Designing a nanobody against an AraC-family transcriptional regulator

One valine in this AraC-family regulator from Burkholderiaceae offers a binder two handles: a hydrophobic side chain to pack against and a backbone available for hydrogen bonding.

Target sequence: MRPLAPSNTSVPRCDARLALERLARGEAVGEVAPALGYATPSNFIAMFRRAFGDSPARYFASRGVNA

Starting nanobody: QVQLVESGGGSVQAGGSLRLSCAASGNTPSIKVMGWFRQAPGKEREGVAALRTSSGSTYYADSVKGRFTVSLDNAKNTVYLQMNSLKPEDTALYYCAATIINIGLSDFTEDLVSYWGQGTQVTVSA

Predicted starting complex, target first:
């Protein structure tokens, strides 16, 4: 069950944290985005950038590889 | 963490061929998709071709299908773009790109690129 997005002045933390965890495990953007309710990869990437300051690809590159 | 170095650009007459190379170094096992983008003067950068490193599966933009071939030499960590039947509209700065994120090849857009090369110029004269 996906938790409701928390309120704050920027980005819902529940969706952002779930996105981060699932991508870190190697799940595909095309699987994670719709599972979290994002109709397009572009919308998902925009949410992720708002939450973490960069796209998923750039975010993980700057913090090392989760292999 | 990963460096990409393109080579092989140059000038050629329409109908000619060129092969671009992109040598990857650093944490190359992390790379999930490699590919090529291009940017013509005054236009936005667009995807040209992509390759999934685990399977060798490929994807091409409609404008280059049947003329361009992307391939990977795993031993050299080098991806190639063989460009045949070149047209003046193929004139552009060509960039090698890589992502460490698991994505579909048709979804390999600029926003999901982890590392870019510096670009190599291709000029096709009539």
């Amino acid at each position: 069950m996906r938790p409701l997005a928390p309120s704050n002045t920027s980005v819902p933390r529940c969706d952002a944290r779930l996105a981060l965890e699932r991508l870190a495990r190697g799940e595909a953007v095309g699987e994670v985005a719709p599972a979290l309710g994002y109709a397009t990869p572009s919308n998902f990437i925009a949410m992720f950038r708002r939450a973490f300051g960069d796209s998923p690809a750039r975010y993980f590159a700057s913090r090392g590889v989760n292999a | 963490q990963v460096q990409l170095v393109e080579s092989g650009g140059g000038s050629v007459q329409a109908g000619g061929s060129l092969r671009l190379s992109c040598a990857a170094s650093g944490n190359t096992p992390s790379i999930k998709v490699m590919g090529w983008f291009r940017q013509a003067p005054g236009k936005e950068r667009e995807g040209v071709a992509a390759l999934r490193t685990s399977s060798g599966s490929t994807y091409y933009a409609d404008s280059v299908k049947g003329r361009f071939t992307v391939s990977l030499d795993n031993a050299k960590n080098t991806v190639y773009l063989q460009m045949n039947s070149l047209k003046p509209e193929d004139t552009a700065l060509y960039y090698c790109a890589a992502t460490i994120i698991n994505i579909g090849l048709s979804d390999f857009t600029e926003d999901l690129v982890s590392y870019w090369g510096q670009g190599t110029q291709v000029t096709v004269s009539a």

Every structure and outcome here is computed, and nothing is measured in a laboratory. Numbering runs sequentially along each chain and follows no antibody scheme.

That valine is Val29. At the start, binder Asn102 hydrogen-bonds to its backbone and binder Ile103 covers its side chain. Both belong to the CDR3 loop, as do all substituted positions from 99 to 115, while positions 27 to 30 lie in CDR1. Substituted residues are always the binder's, and the partners they touch are the target's. Each design is made from the current lead, initially the starting nanobody, and its substitutions carry forward only if it ranks better.

Design 1. Q: Ser30 has no steady contact, and Tyr115 rests on target Ala61. What do S30I and Y115M do? A: Predicted affinity decreases. Ile30 reaches target Asn66, but Met115 has no stable partner. The new contact may not repay the loss of the aromatic ring on Ala61.

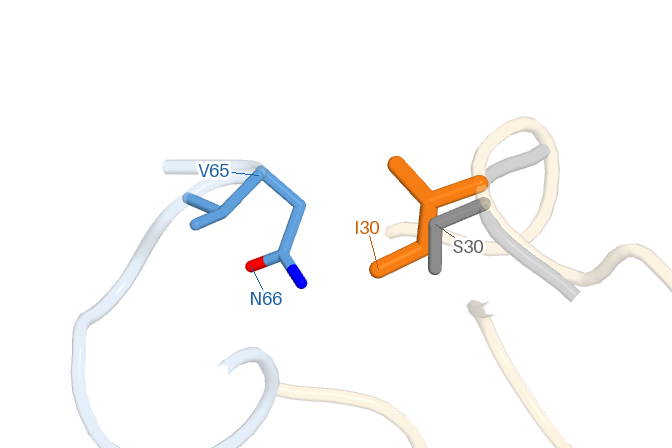
S30I beside target Val65 and Asn66, with the old side chain gray, the new one orange and target residues blue. Dashes in these pictures mark polar contacts in a single prediction; the text follows the consensus of the predictions, so the two can differ.

Design 2. Q: Ile100 packs against target Phe60 and Ala61, while Thr109 has no lasting contact. How do I100V and T109I fare? A: The design ranks better and becomes the current lead. Val100 keeps both partners and adds Val65, and Ile109 grazes Ile45. Extra hydrophobic contact from either may explain the gain, which comes although binder Asp111 loses its salt bridge to target Arg49.

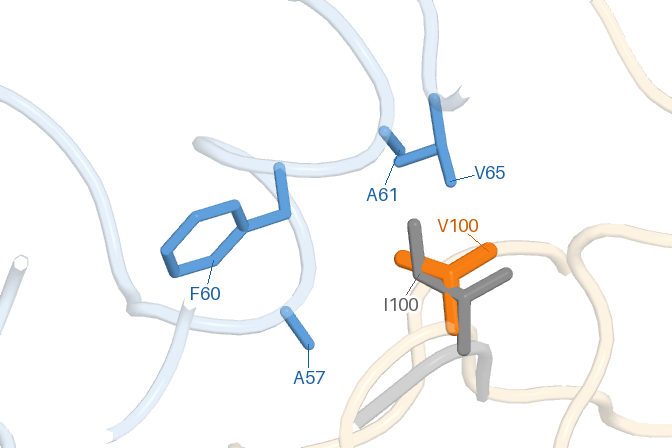
I100V with target Ala57, Phe60, Ala61 and Val65.

Design 3. Q: Ile109 brushes target Ile45, and Tyr115 lies on Ala61. What follows from I109A and Y115R? A: Predicted binding is weaker. Neither new residue holds a contact. Alanine is probably too short to reach, and flexible, charged arginine seems a poor substitute for a flat ring.

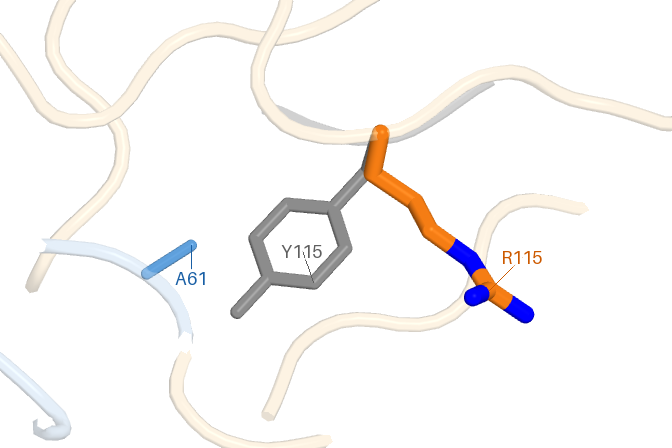
Y115R near target Ala61.

Design 4. Q: Neither Thr28 nor Gly104 of the binder steadily touches the target. What comes of T28I and G104F? A: Predicted affinity increases greatly, making this the current lead. Ile28 makes no steady contact, but Phe104 lies across target Ala28, Gly30 and Glu31, and binder Leu112 now reaches Val29. Alanine and glycine leave a shallow surface that a ring can cover, so Phe104 is a plausible contributor, though the substitutions are not tested apart.

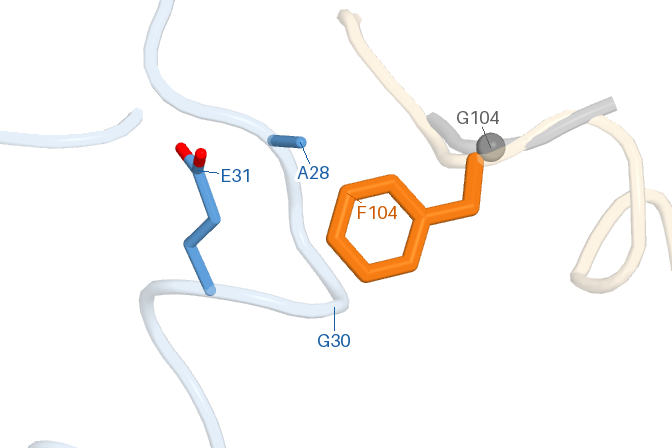
G104F with target Ala28, Gly30 and Glu31.

Design 5. Q: Binder Pro29 has no regular partner, while Leu112 packs against target Val29 and Ile45. What is the effect of P29L and L112I? A: Predicted affinity is essentially unchanged, so the current lead stays. Leu29 finds no partner, and Ile112 only skims Ile45 and Ala57. A similar hydrophobic side chain appears tolerable at 112, even with lighter packing.

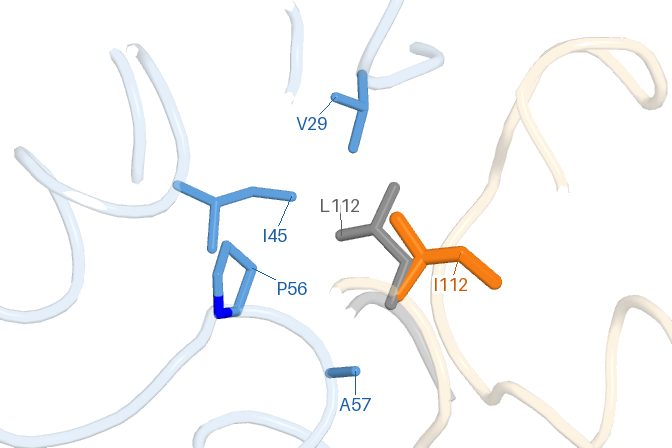
L112I among target Val29, Ile45, Pro56 and Ala57.

Design 6. Q: Asn102 hydrogen-bonds to the backbones of target Gly26 and Val29 and leans on Glu27 and Ala28, while Asp111 contacts Ile45. What happens with N102K and D111I? A: The design ranks far worse. Lys102 packs along Gly26 to Ala28 and keeps the backbone-to-backbone bond with Val29, but the bond to Gly26 is gone. Ile111 still meets Ile45. The missing bond is a possible cause, as is removing the charge at 111.

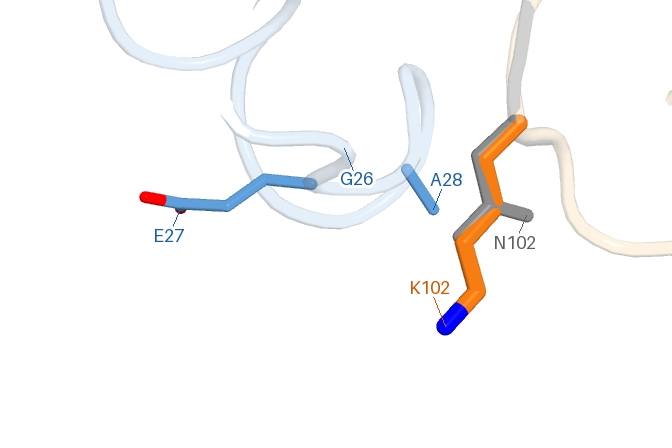
N102K beside target Gly26, Glu27 and Ala28.

Design 7. Q: Phe104 covers target Ala28, Gly30 and Glu31, and Ile109 lightly touches Pro41 and Ile45. How do F104D and I109T compare? A: Predicted binding is much weaker. Asp104 merely grazes Gly30, and Thr109 has no steady contact. Aspartate lacks the ring's broad surface, and its negative charge may be unwelcome near Glu31.

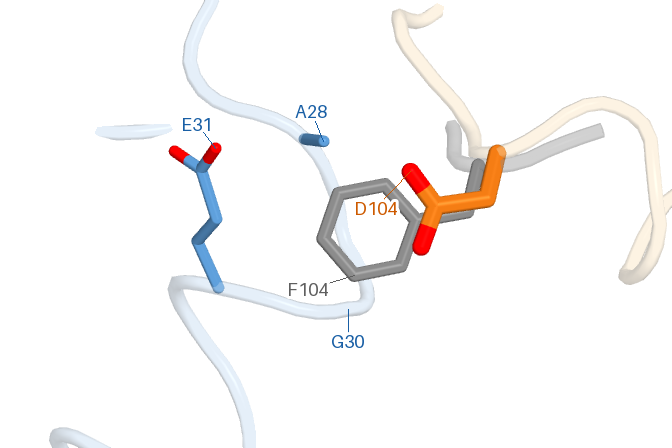
F104D with target Ala28, Gly30 and Glu31.

Design 8. Q: Asn102 bonds to target Gly26 and Val29, while Ser114 sits against Ala57 and hydrogen-bonds to its backbone. What do N102D and S114L bring? A: They are expected to reduce affinity sharply. The complex cannot be modelled reliably, so the new contacts are unknown. Neither new side chain normally donates a hydrogen bond, which could undermine both attachment points.

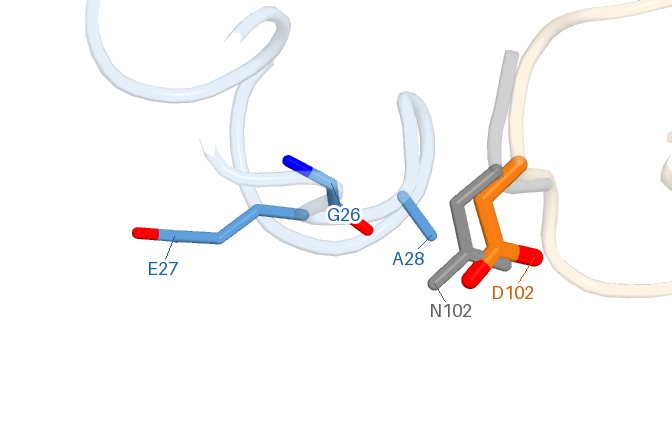
N102D near target Gly26, Glu27 and Ala28.

Design 9. Q: Thr99 just reaches target Ala57, and Leu112 lies against Val29 and Ile45. What about T99V and L112D? A: Predicted affinity decreases steeply. The binder shifts on the target, and neither new residue keeps a stable contact. Burying a carboxylate against hydrophobic side chains is costly, which may drive the movement.

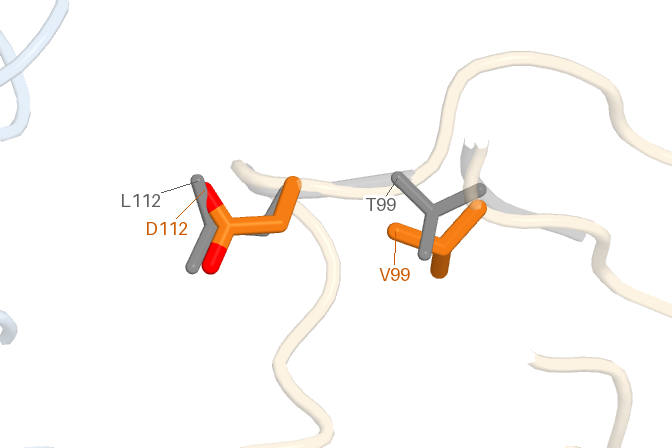
L112D and T99V, with the earlier binder superimposed on the new pose.

Design 10. Q: Binder Asn27 has no steady partner, and Ser114 bonds to the backbone of target Ala57. Where do N27Y and S114L rank? A: The pair ranks far worse. Tyr27 gains nothing, and Leu114 contacts Ala57, Arg58 and Ala61 without the hydrogen bond. Binder Asp107 gains packing on Pro41, but Val100 loses Phe60 and Ala61, and Leu112 loses Val29. The bulkier leucine seems to push other parts of the loop out of place.

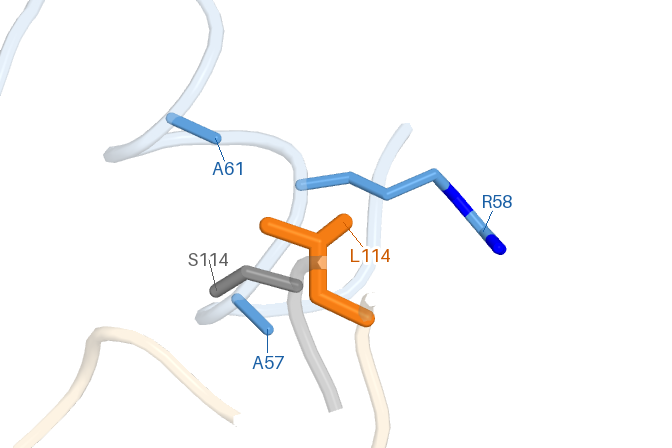
S114L with target Ala57, Arg58 and Ala61.

Design 11. Q: Binder Pro29 holds no contact, while Asn102 bonds to target Gly26 and Val29. What results from P29L and N102S? A: The design ranks about level with the current lead and is not kept. Leu29 remains unengaged. Ser102 gives up Glu27 but retains Ala28 and both hydrogen bonds, suggesting that these bonds matter more than the exact side chain.

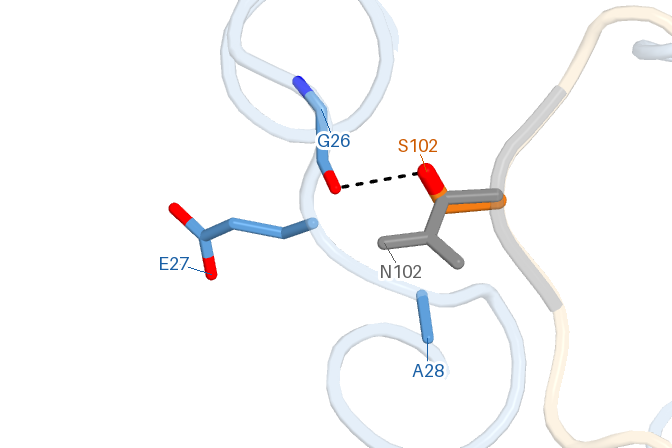
N102S beside target Gly26, Glu27 and Ala28.

Design 12. Q: Asp107 skims target Gly30 and Pro41, and Ser114 nestles against Ala57. How does the binder respond to D107G and S114R? A: Predicted binding is far weaker, and no dependable arrangement of the complex emerges. Arginine may be too large for the serine's place, and glycine may loosen the loop, but there are no contacts to confirm either idea.

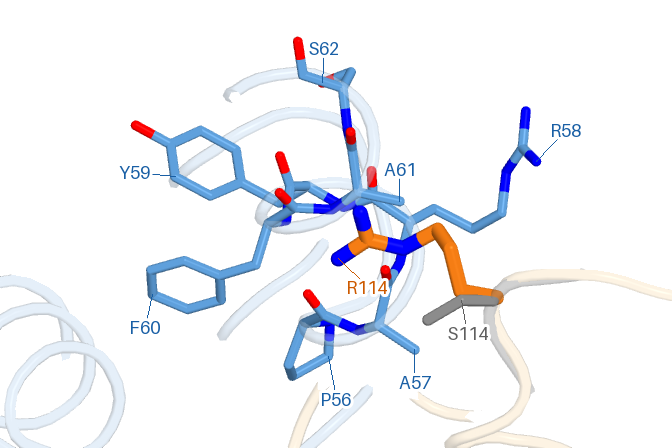
S114R overlaid on the earlier design's pose, with target residues Pro56 through Ser62.

Design 13. Q: Binder Pro29 lacks a steady contact, and Thr99 only brushes target Ala57. What do P29F and T99A do? A: They are expected to reduce affinity. Neither Phe29 nor Ala99 engages the target, and the contacts offer little explanation. A change in loop shape is one possibility.

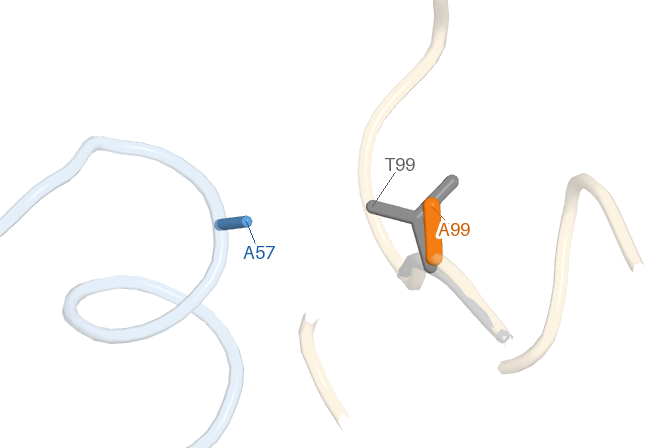
T99A near target Ala57.

Design 14. Q: Ile103 presses on target Val29, while Asp107 grazes Gly30 and Pro41. How do I103L and D107V fare? A: The design ranks worse. Val107 packs against Pro41, but Leu103 makes only glancing contact with Ala28 and Val29. Isoleucine branches closer to the backbone than leucine does, and that shape may fit Val29 better.

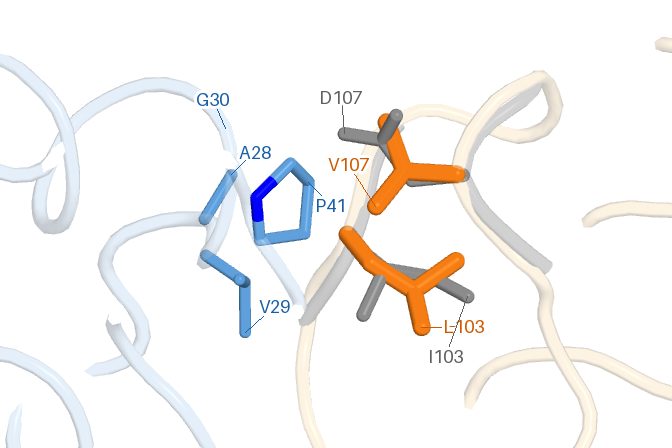
I103L and D107V with target Ala28, Val29, Gly30 and Pro41.

Design 15. Q: Phe104 spans target Ala28, Gly30 and Glu31, and Leu112 bridges Val29 and Ile45. What follows from F104N and L112R? A: Predicted affinity decreases greatly. The binder cannot be placed with confidence. Two hydrophobic groups become polar or charged at once, which probably removes much of the benefit of burying this surface.

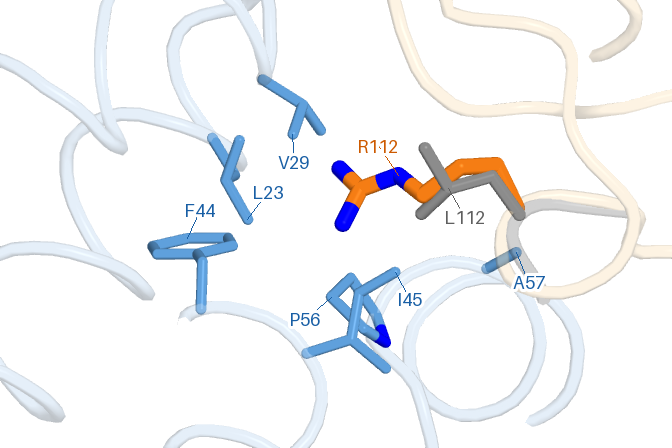
L112R overlaid on the earlier design's pose, among target Leu23, Val29, Phe44, Ile45, Pro56 and Ala57.

Design 16. Q: With Phe104 and Leu112 starting from those same contacts, what happens with F104D and L112F? A: The design ranks far worse. Phe112 packs against target Val29, Pro41 and Ile45, whereas Asp104 hardly reaches Ala28 and Gly30. Together with design 7, this points to the loss of the ring at 104, although a cost from Phe112 cannot be excluded.

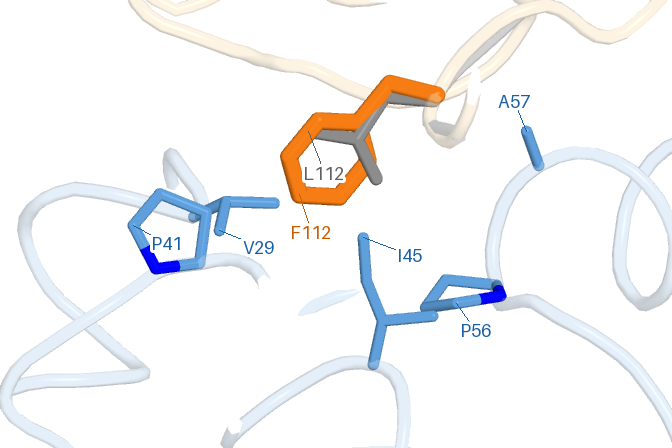
L112F among target Val29, Pro41, Ile45, Pro56 and Ala57.

Design 17. Q: Asn102 bonds to target Gly26 and Val29, and Leu112 contacts Val29 and Ile45. What is the effect of N102G and L112D? A: Predicted binding is much weaker, and the binder's position is uncertain. Glycine has no side chain to bond with, and aspartate brings charge to a hydrophobic patch, so either could be responsible.

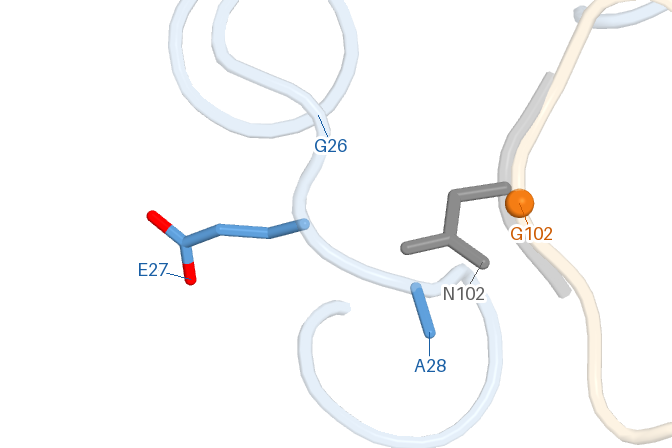
N102G overlaid on the earlier design's pose, beside target Gly26, Glu27 and Ala28.

Design 18. Q: Asn102 lies along target Gly26 to Val29, and Asp111 rests on Ile45. What comes of N102L and D111I? A: The pair is expected to reduce affinity greatly. Leu102 keeps Glu27, Ala28 and the Val29 backbone bond, and Ile111 keeps Ile45, but the Gly26 bond disappears. This echoes design 6, yet both designs carry D111I, so the lost bond remains only a likely explanation.

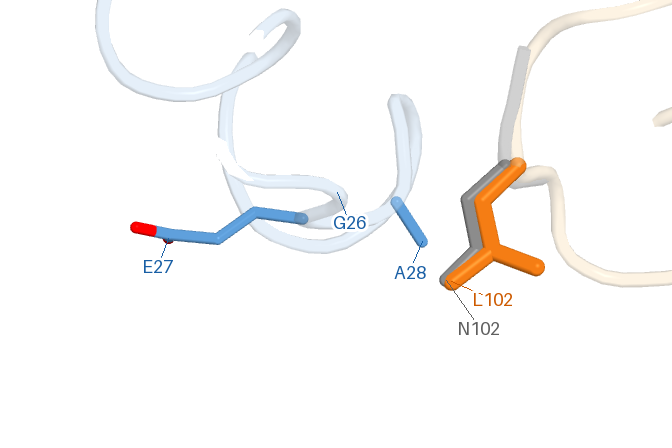
N102L with target Gly26, Glu27 and Ala28.

Design 19. Q: Ile103 and Leu112 both pack against target Val29, and Leu112 also meets Ile45. How do I103Q and L112V compare? A: Predicted affinity decreases sharply. Gln103 stays on Val29 and adds a hydrogen bond to the Gly30 backbone, and binder Asn102 gains packing on Gly26. Val112, however, only skims Val29, Ile45 and Ala57. The new bond apparently cannot offset a polar group at 103, a shorter side chain at 112, or both.

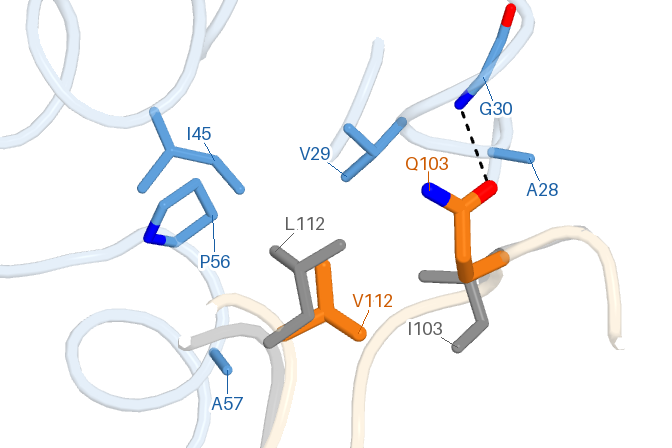
L112V and I103Q with target Ala28, Val29, Gly30, Ile45, Pro56 and Ala57.

The best overall is design 4, which carries T28I, I100V, G104F and T109I. It ranks far better than the starting nanobody, and its interface is predicted with confidence.

Final sequence: QVQLVESGGGSVQAGGSLRLSCAASGNIPSIKVMGWFRQAPGKEREGVAALRTSSGSTYYADSVKGRFTVSLDNAKNTVYLQMNSLKPEDTALYYCAATVINIFLSDFIEDLVSYWGQGTQVTVSA

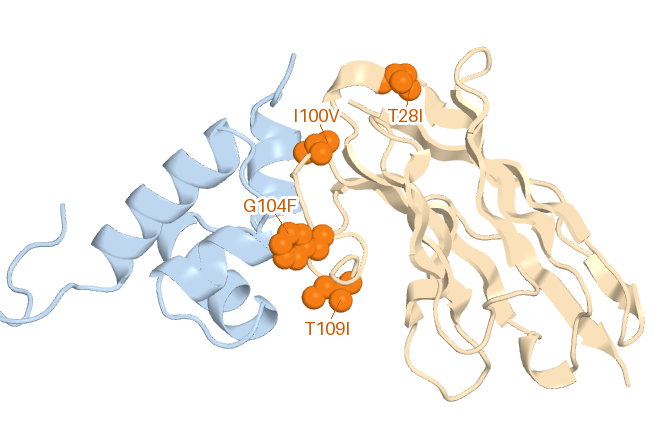
The whole final complex, with the target pale blue, the binder pale orange and side chains that differ from the start as orange spheres.

Because substitutions come in pairs, preferences at single positions are inferences. The predictions favor a CDR3 loop that combines hydrophobic packing with hydrogen bonds to the target's backbone. Around target Val29, they favor isoleucine at binder position 103, an aromatic ring at 104 over Ala28, Gly30 and Glu31, and leucine or isoleucine at 112 toward Ile45, which binder Asp111 also touches. Binder Val100, Ile101 and Tyr115 cover a second patch, formed by target Pro56, Ala57, Phe60 and Ala61.

For the backbone bonds, the predictions favor small polar side chains: asparagine or serine at 102 for target Gly26, and serine at 114 for target Ala57. They disfavor charge at 112, small polar residues at 104, bulk at 114, loss of the ring at 115, and any side chain at 102 that gives up the bond to Gly26.